# Editing a minibinder against recombination endonuclease VII

A histidine stands on a helix of viral recombination endonuclease VII, beside a lysine and close to a strip of leucine and methionine side chains. This surface is the target of a 64-residue minibinder. All structures and binding effects described here are computed estimates that would need experimental confirmation.

Target sequence: MSKPLQKIARPQQLSITMLLLHKQGGICPLCGERINVGTQGRGSDYALDHCHTTGEVRGVLHRACNSAEGKVRHAVSRWGGCGKDEDKIITWIIALGQYLQDVKEGKRSTGLMYPNHKTPEQANEAARVKRNKQAAAKRAKERAAKLKAKQG

Starting binder: PSRFERRVLRVYKEFAKDEPLLAQFLNEKEMQEVLVLYLMARGFSEKEAKEGLKIVMEDVKANQ

Co-folded model of the target and the binder:
């Protein structure tokens, strides 16, 4: 794309942000939830987002969603093998979403359980059992030490 | 005018200075809704921003 971008002046940033937010129906396009304007005591709940390659303003996101997008992009760039290739990054992210959705819908299913996997319930029970054993062992050690001191 | 009314009009003058084309369309519902959001972003509550819009509309009408 070769059409020139119109730069906005810094004093225009707030008004343009509100215009774009209104055009979005007041909704963050990443999480689908309403963006709060004028959040007291916490600063703004929104961020004006832009493409770091072209400088183009893309829209308005929750501040947290904007940060999350950056972290996802970095991870894909570094460990997804995409580097700074924008098209590869986008393709990778779309593929991840489709992969997870296919699993959720049963379109991708192996019928296999990972070795030694514990469900959250199983993991919580194992942790409780471990803590109880450690507490019992500590009490037993303390009792033994106390008995030995008496015999001395 | 009240202290509230003066504050609203000062903030609106900044908006109109920075965005004269948007201010031209203030009679349109969309632009009025954008101004309410702008006022909220400038520290007005939602109730204050909606009342502020009325004050701005009256002021603009009175100056025409």
């Amino acid at each position: 794309m070769s059409k020139p971008l119109q730069k906005i002046a810094r004093p225009q940033q707030l008004s343009i942000t509100m215009l774009l937010l209104h055009k979005q129906g007041g909704i963050c396009p990443l999480c689908g939830e309403r963006i709060n304007v004028g959040t007291q005591g916490r600063g703004s709940d929104y961020a004006l987002d832009h493409c770091h390659t072209t400088g183009e303003v893309r829209g308005v996101l929750h501040r947290a969603c904007n940060s999350a997008e950056g972290k996802v992009r970095h991870a894909v760039s570094r460990w997804g093998g995409c580097g700074k290739d924008e098209d590869k990054i986008i393709t990778w992210i779309i593929a991840l979403g489709q992969y997870l959705q296919d699993v959720k819908e049963g379109k991708r299913s192996t019928g296999l359980m990972y070795p030694n996997h514990k469900t959250p319930e199983q993991a919580n029970e194992a942790a409780r059992v471990k803590r109880n054993k450690q507490a019992a062992a500590k009490r037993a050690k303390e009792r033994a030490a106390k008995l030995k001191a008496k015999q001395g | 005018p009240s202290r509230f009314e003066r504050r609203v009009l000062r903030v609106y003058k900044e908006f109109a200075k920075d965005e004269p084309l948007l201010a031209q369309f203030l009679n349109e519902k969309e632009m009025q809704e954008v101004l309410v959001l702008y006022l909220m972003a400038r520290g007005f509550s939602e109730k204050e921003a909606k009342e502020g819009l009325k004050i701005v509309m009256e002021d603009v009408k009175a100056n025409q």

The binder's first helix initially meets target P11, Q12, S15, I16 and L19, while its second lies along target L14 through K23. Each trial edits the template, meaning the best design so far. Edited positions always belong to the binder.

## Trial 1: E to H at position 30, R to L at position 42

The predicted interface with H30 and L42 is far worse than the template's. Binder E30 lies against target H22 and forms a salt bridge with K23, while binder R42 touches target L14. Both edits remove a charge, which may matter, but the variant cannot be placed reliably enough to tell.

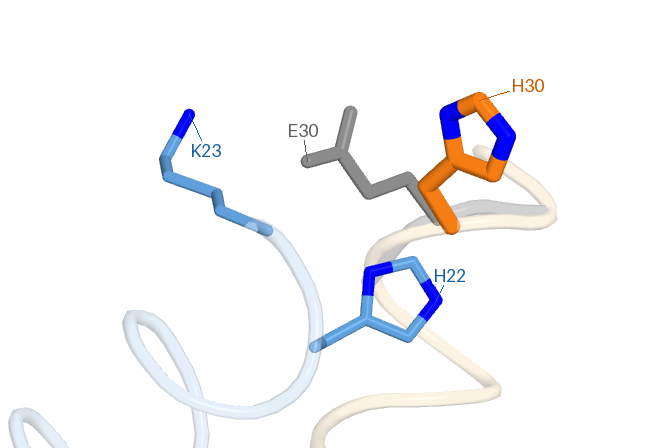
E to H at position 30, overlaid on the template's pose near target H22 and K23, with the old side chain gray, the new one orange and target residues blue. These views use one predicted model apiece and draw its polar contacts as dashes; the text counts only contacts that most of the models share.

## Trial 2: D to E at position 18, L to R at position 37

With E18 and R37 in place, the binder is expected to bind far more weakly. Binder D18 touches target P11 and makes a backbone hydrogen bond with Q12, and binder L37 rests against target M18 and H22. The new pose is uncertain, but arginine's charge may suit the methionine poorly.

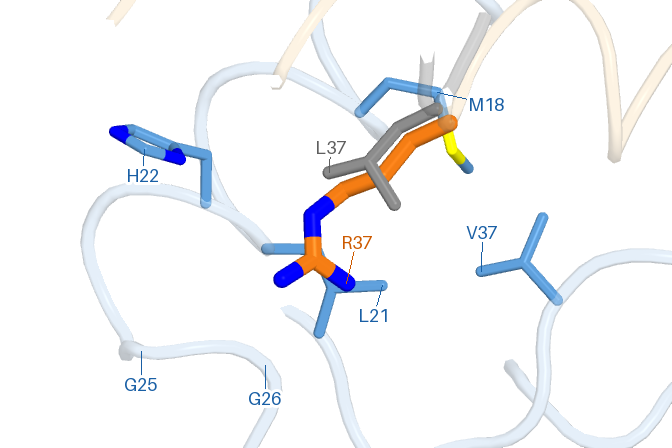
L to R at position 37, with target M18, H22 and V37.

## Trial 3: L to E at position 37, R to A at position 42

In predicted binding, E37 and A42 leave the binder far inferior to the template. No dependable pose emerges. Glutamate would bring charge to target M18, and alanine may be too short to reach target L14.

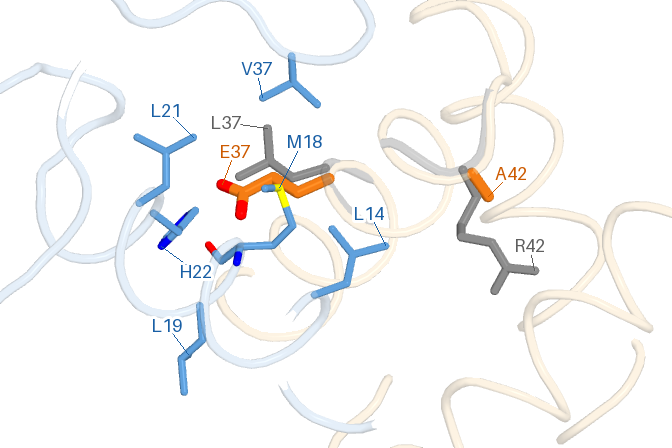
L to E at position 37 and R to A at position 42, overlaid on the template's pose near target L14, M18 and H22.

## Trial 4: D to N at position 18, Y to R at position 38

N18 and R38 together greatly impair modelled binding. Binder Y38 on the second helix covers target L14 and S15. Losing that ring seems more disruptive than neutralizing D18, although the unresolved pose cannot confirm this.

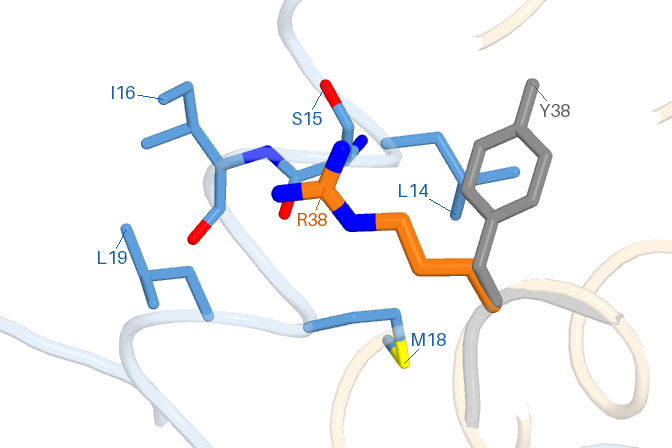
Y to R at position 38, overlaid on the template's pose near target L14 and S15.

## Trial 5: F to Y at position 15, L to V at position 37

The computed interface with Y15 and V37 is far poorer than the template's, and its geometry is uncertain. Tyrosine adds a hydroxyl to the ring touching target S15. Valine remains nonpolar but may fall short of target M18 and H22.

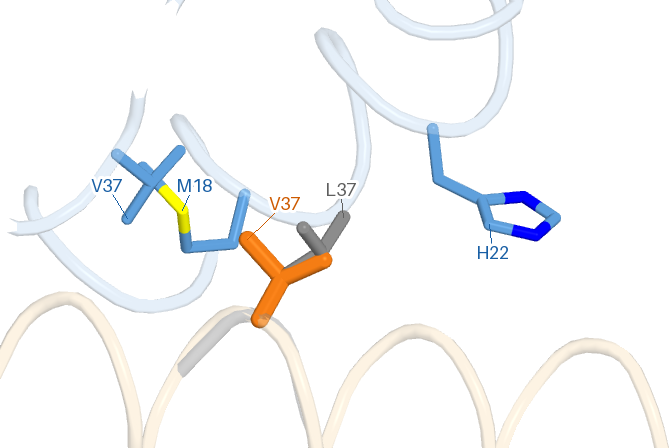
L to V at position 37, overlaid on the template's pose near target M18, H22 and V37.

## Trial 6: E to H at position 30, V to Y at position 34

Carrying H30 and Y34, the binder is predicted to bind far worse. Binder V34 sits among target M18, L19 and H22, where a large ring could crowd the interface. The variant has no reliable placement, and it also gives up E30's charge.

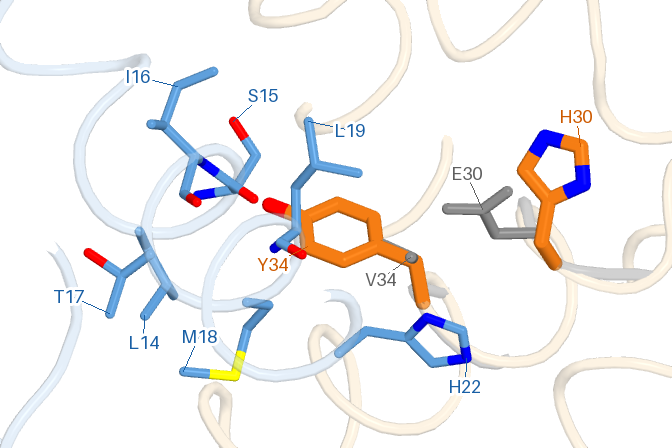
V to Y at position 34 and E to H at position 30, overlaid on the template's pose near target M18, L19 and H22.

## Trial 7: E to G at position 30, L to I at position 37

For expected binding, G30 and I37 put the binder far below the template. Glycine removes the side chain that pairs with target K23 and tends to loosen helices. Isoleucine branches nearer the backbone than leucine, perhaps fitting target M18 less well. The pose remains undetermined.

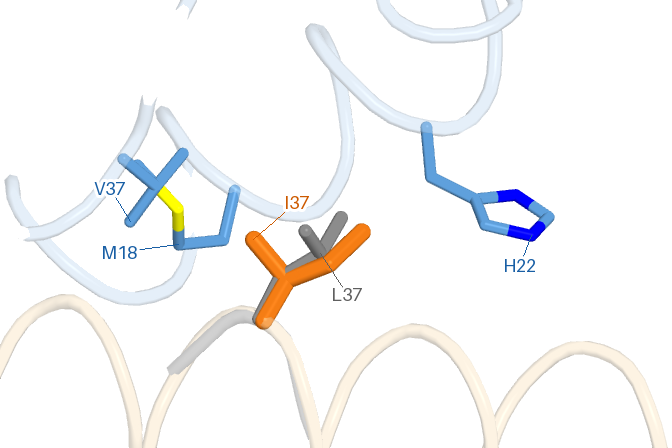
L to I at position 37, overlaid on the template's pose near target M18, H22 and V37.

## Trial 8: D to Q at position 18, M to K at position 40

Q18 and K40 leave predicted binding about the same, and the template stays. Glutamine keeps contact with target P11 but loses the backbone hydrogen bond to Q12. Binder K40 rests on target V37, which M40 only grazes. Either both changes are minor or they offset each other.

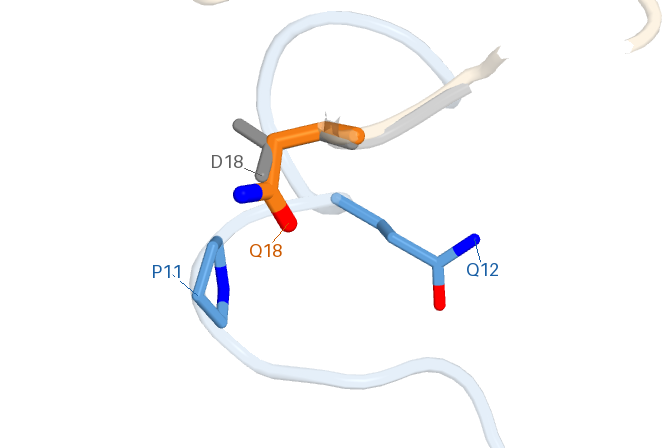
D to Q at position 18, with target P11 and Q12.

## Trial 9: D to L at position 18, L to H at position 37

The modelled interface with L18 and H37 is worse than the template's. The pair puts a nonpolar group near target Q12 and a polar ring near target M18. Either could be a mismatch, but no trustworthy pose is available.

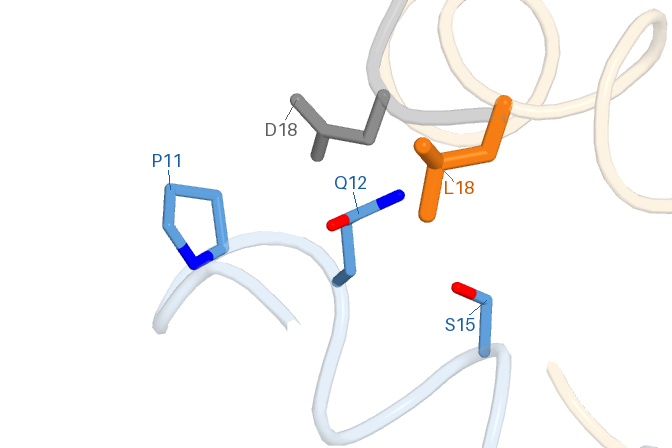
D to L at position 18, overlaid on the template's pose near target P11, Q12 and S15.

## Trial 10: E to Q at position 30, L to K at position 37

Once Q30 and K37 are present, binding is expected to be far weaker. Glutamine cannot form a salt bridge with target K23, and lysine adds positive charge near target M18. With the pose unsettled, both explanations are tentative.

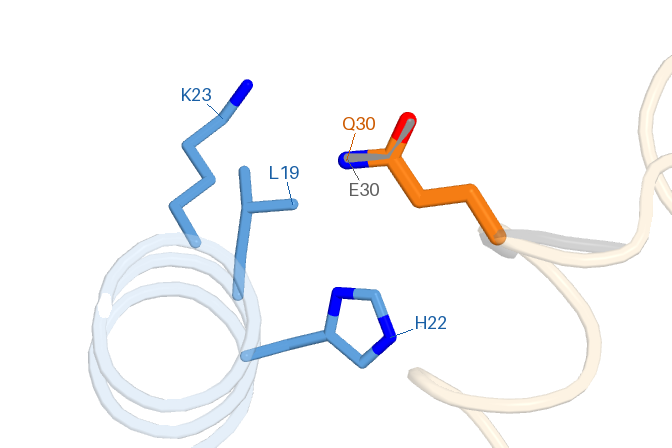
E to Q at position 30, overlaid on the template's pose near target L19, H22 and K23.

## Trial 11: E to N at position 30, Y to W at position 38

In computed binding, N30 and W38 make the binder inferior to the template. Asparagine is shorter than glutamate and neutral, while tryptophan may be too bulky beside target L14 and S15. The new contacts cannot be established.

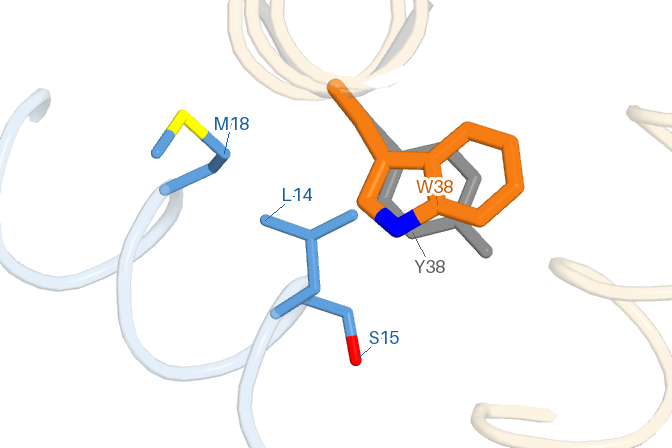
Y to W at position 38, with target L14, S15 and M18.

## Trial 12: L to I at position 22, F to Y at position 25

I22 and Y25 improve predicted binding, and this variant becomes the template. Binder L22 touches target L19, whereas I22 also reaches S15. Binder F25 has no consistent contact, but Y25 lies against target L19 and makes a backbone hydrogen bond with K23.

The pose also shifts. Binder D18 leaves target P11 for Q12 and S15, hydrogen bonding to the serine. Binder F15 loses target S15, and binder E19 loses its hydrogen bond to target Q12. Fuller coverage of target L19 may explain the gain, though neither edit is tested alone.

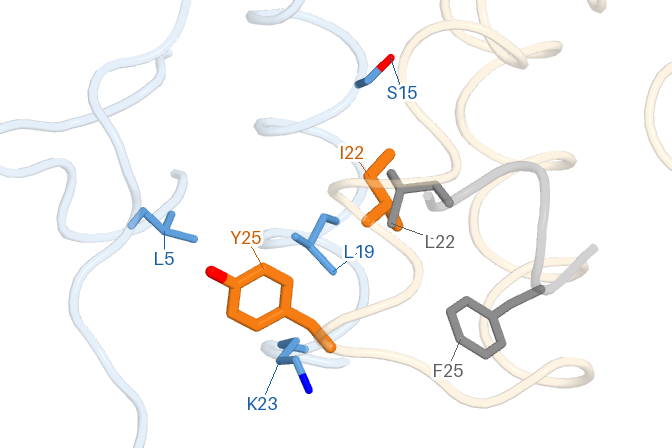
L to I at position 22 and F to Y at position 25, with target S15, L19 and K23.

## Trial 13: Y to F at position 25, M to K at position 40

The predicted interface with F25 and K40 is about equal to the template's, so neither is kept. Phenylalanine preserves both the contact with target L19 and the backbone hydrogen bond with K23, suggesting that the hydroxyl is dispensable here. Binder K40, like M40, only brushes target V37 and G38.

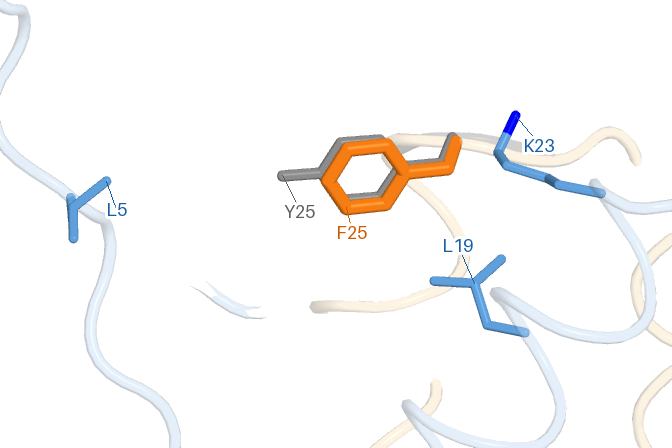
Y to F at position 25, with target L5, L19 and K23.

## Trial 14: E to R at position 30, L to S at position 37

With R30 and S37, the binder is expected to bind far less well. In this template, binder E30 touches target H22 without the earlier salt bridge. Arginine might still be repelled by target K23, and serine offers M18 little nonpolar surface, but the pose is unreliable.

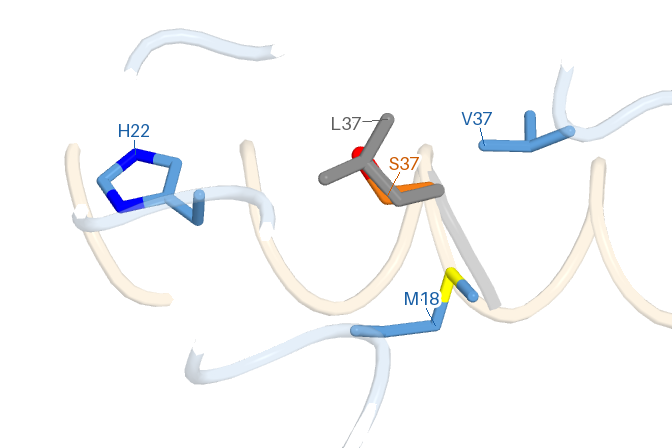
L to S at position 37, overlaid on the template's pose near target M18, H22 and V37.

## Trial 15: Y to S at position 25, L to E at position 37

In modelled binding, S25 and E37 leave the binder far behind the template. Serine hydrogen bonds to target K23 but no longer covers L19. Glutamate touches target V37 instead of M18 and H22. Binder V34 also loses target L19, and binder E33 its hydrogen bond to target H22. Reduced nonpolar packing probably contributes to the decline.

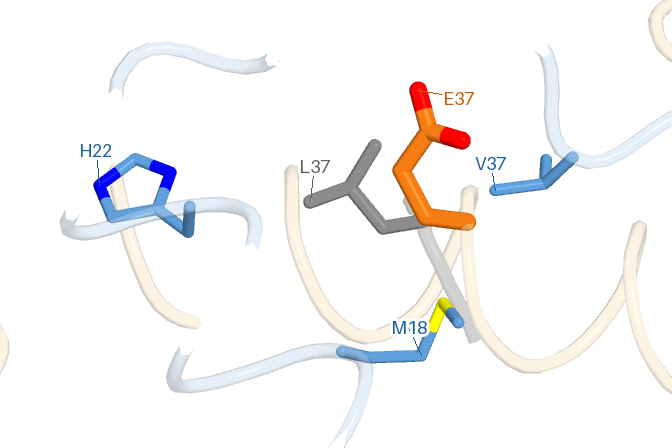
L to E at position 37, with target M18, H22 and V37.

## Trial 16: E to F at position 33, R to D at position 42

F33 and D42 impair predicted binding. Phenylalanine leans on target H22 but cannot supply glutamate's hydrogen bond. The short aspartate loses both of R42's contacts, with target L14 and, through a backbone hydrogen bond, with target Q40. Either loss could be responsible.

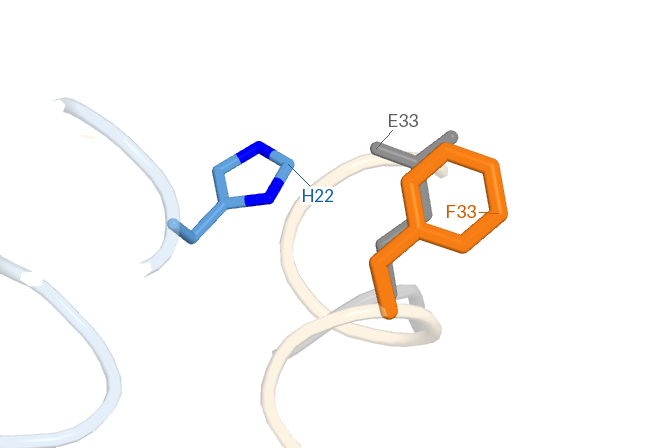
E to F at position 33, with target H22.

## Trial 17: I to L at position 22, A to S at position 23

The computed interface with L22 and S23 is better than the template's, and both are kept. Leucine touches target S15 and L19 just as isoleucine does, and neither residue at position 23 steadily contacts the target. Binder F15 regains target S15, but the contacts do not reveal which edit helps.

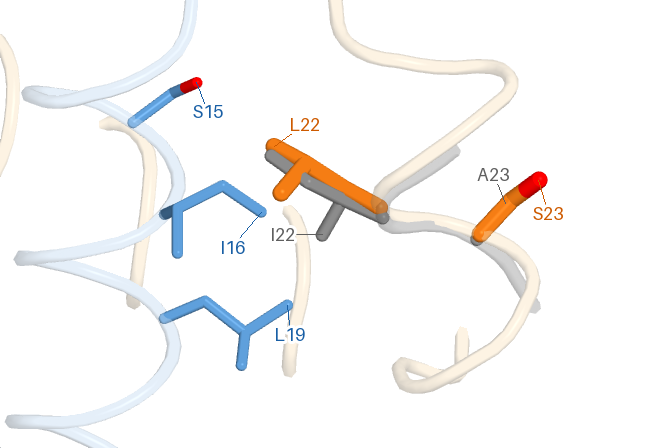
I to L at position 22 and A to S at position 23, with target S15, I16 and L19.

## The final design

Trial 17 gives the best design overall, with a confidently modelled interface and predicted binding far better than at the start. Only two edits remain: A to S at position 23 and F to Y at position 25. Here binder Y25 also hydrogen bonds to target Q6, while binder L21 and L26 touch target I16 and L19, respectively.

Final binder: PSRFERRVLRVYKEFAKDEPLLSQYLNEKEMQEVLVLYLMARGFSEKEAKEGLKIVMEDVKANQ

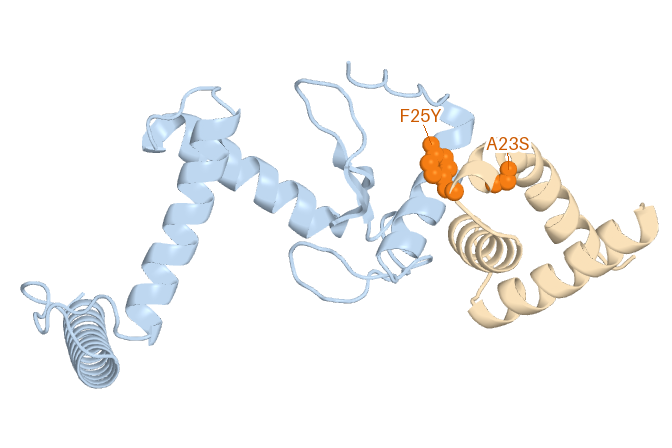
The final complex, with the target pale blue, the binder pale orange and side chains that differ from the start as orange spheres.

## What the target wants from a binder

The predictions favor nonpolar coverage of target L14, M18 and L19. On the binder's second helix, this means a compact V34, leucine at 37, tyrosine at 38 and a small A41. On the first, it means F15 near target S15, with leucine or isoleucine at 22 and an aromatic ring at 25 covering target L19.

The favored polar partners are binder E30 and E33 beside target H22, and D18 beside target S15, while the long R42 reaches target L14. Position 40 appears to accept methionine or lysine.

The models argue against charged, polar or differently branched replacements at 37, bulky rings at 34, serine at 25, and replacing E30, Y38 or R42. Because every trial pairs two edits, these preferences for individual positions remain inferences.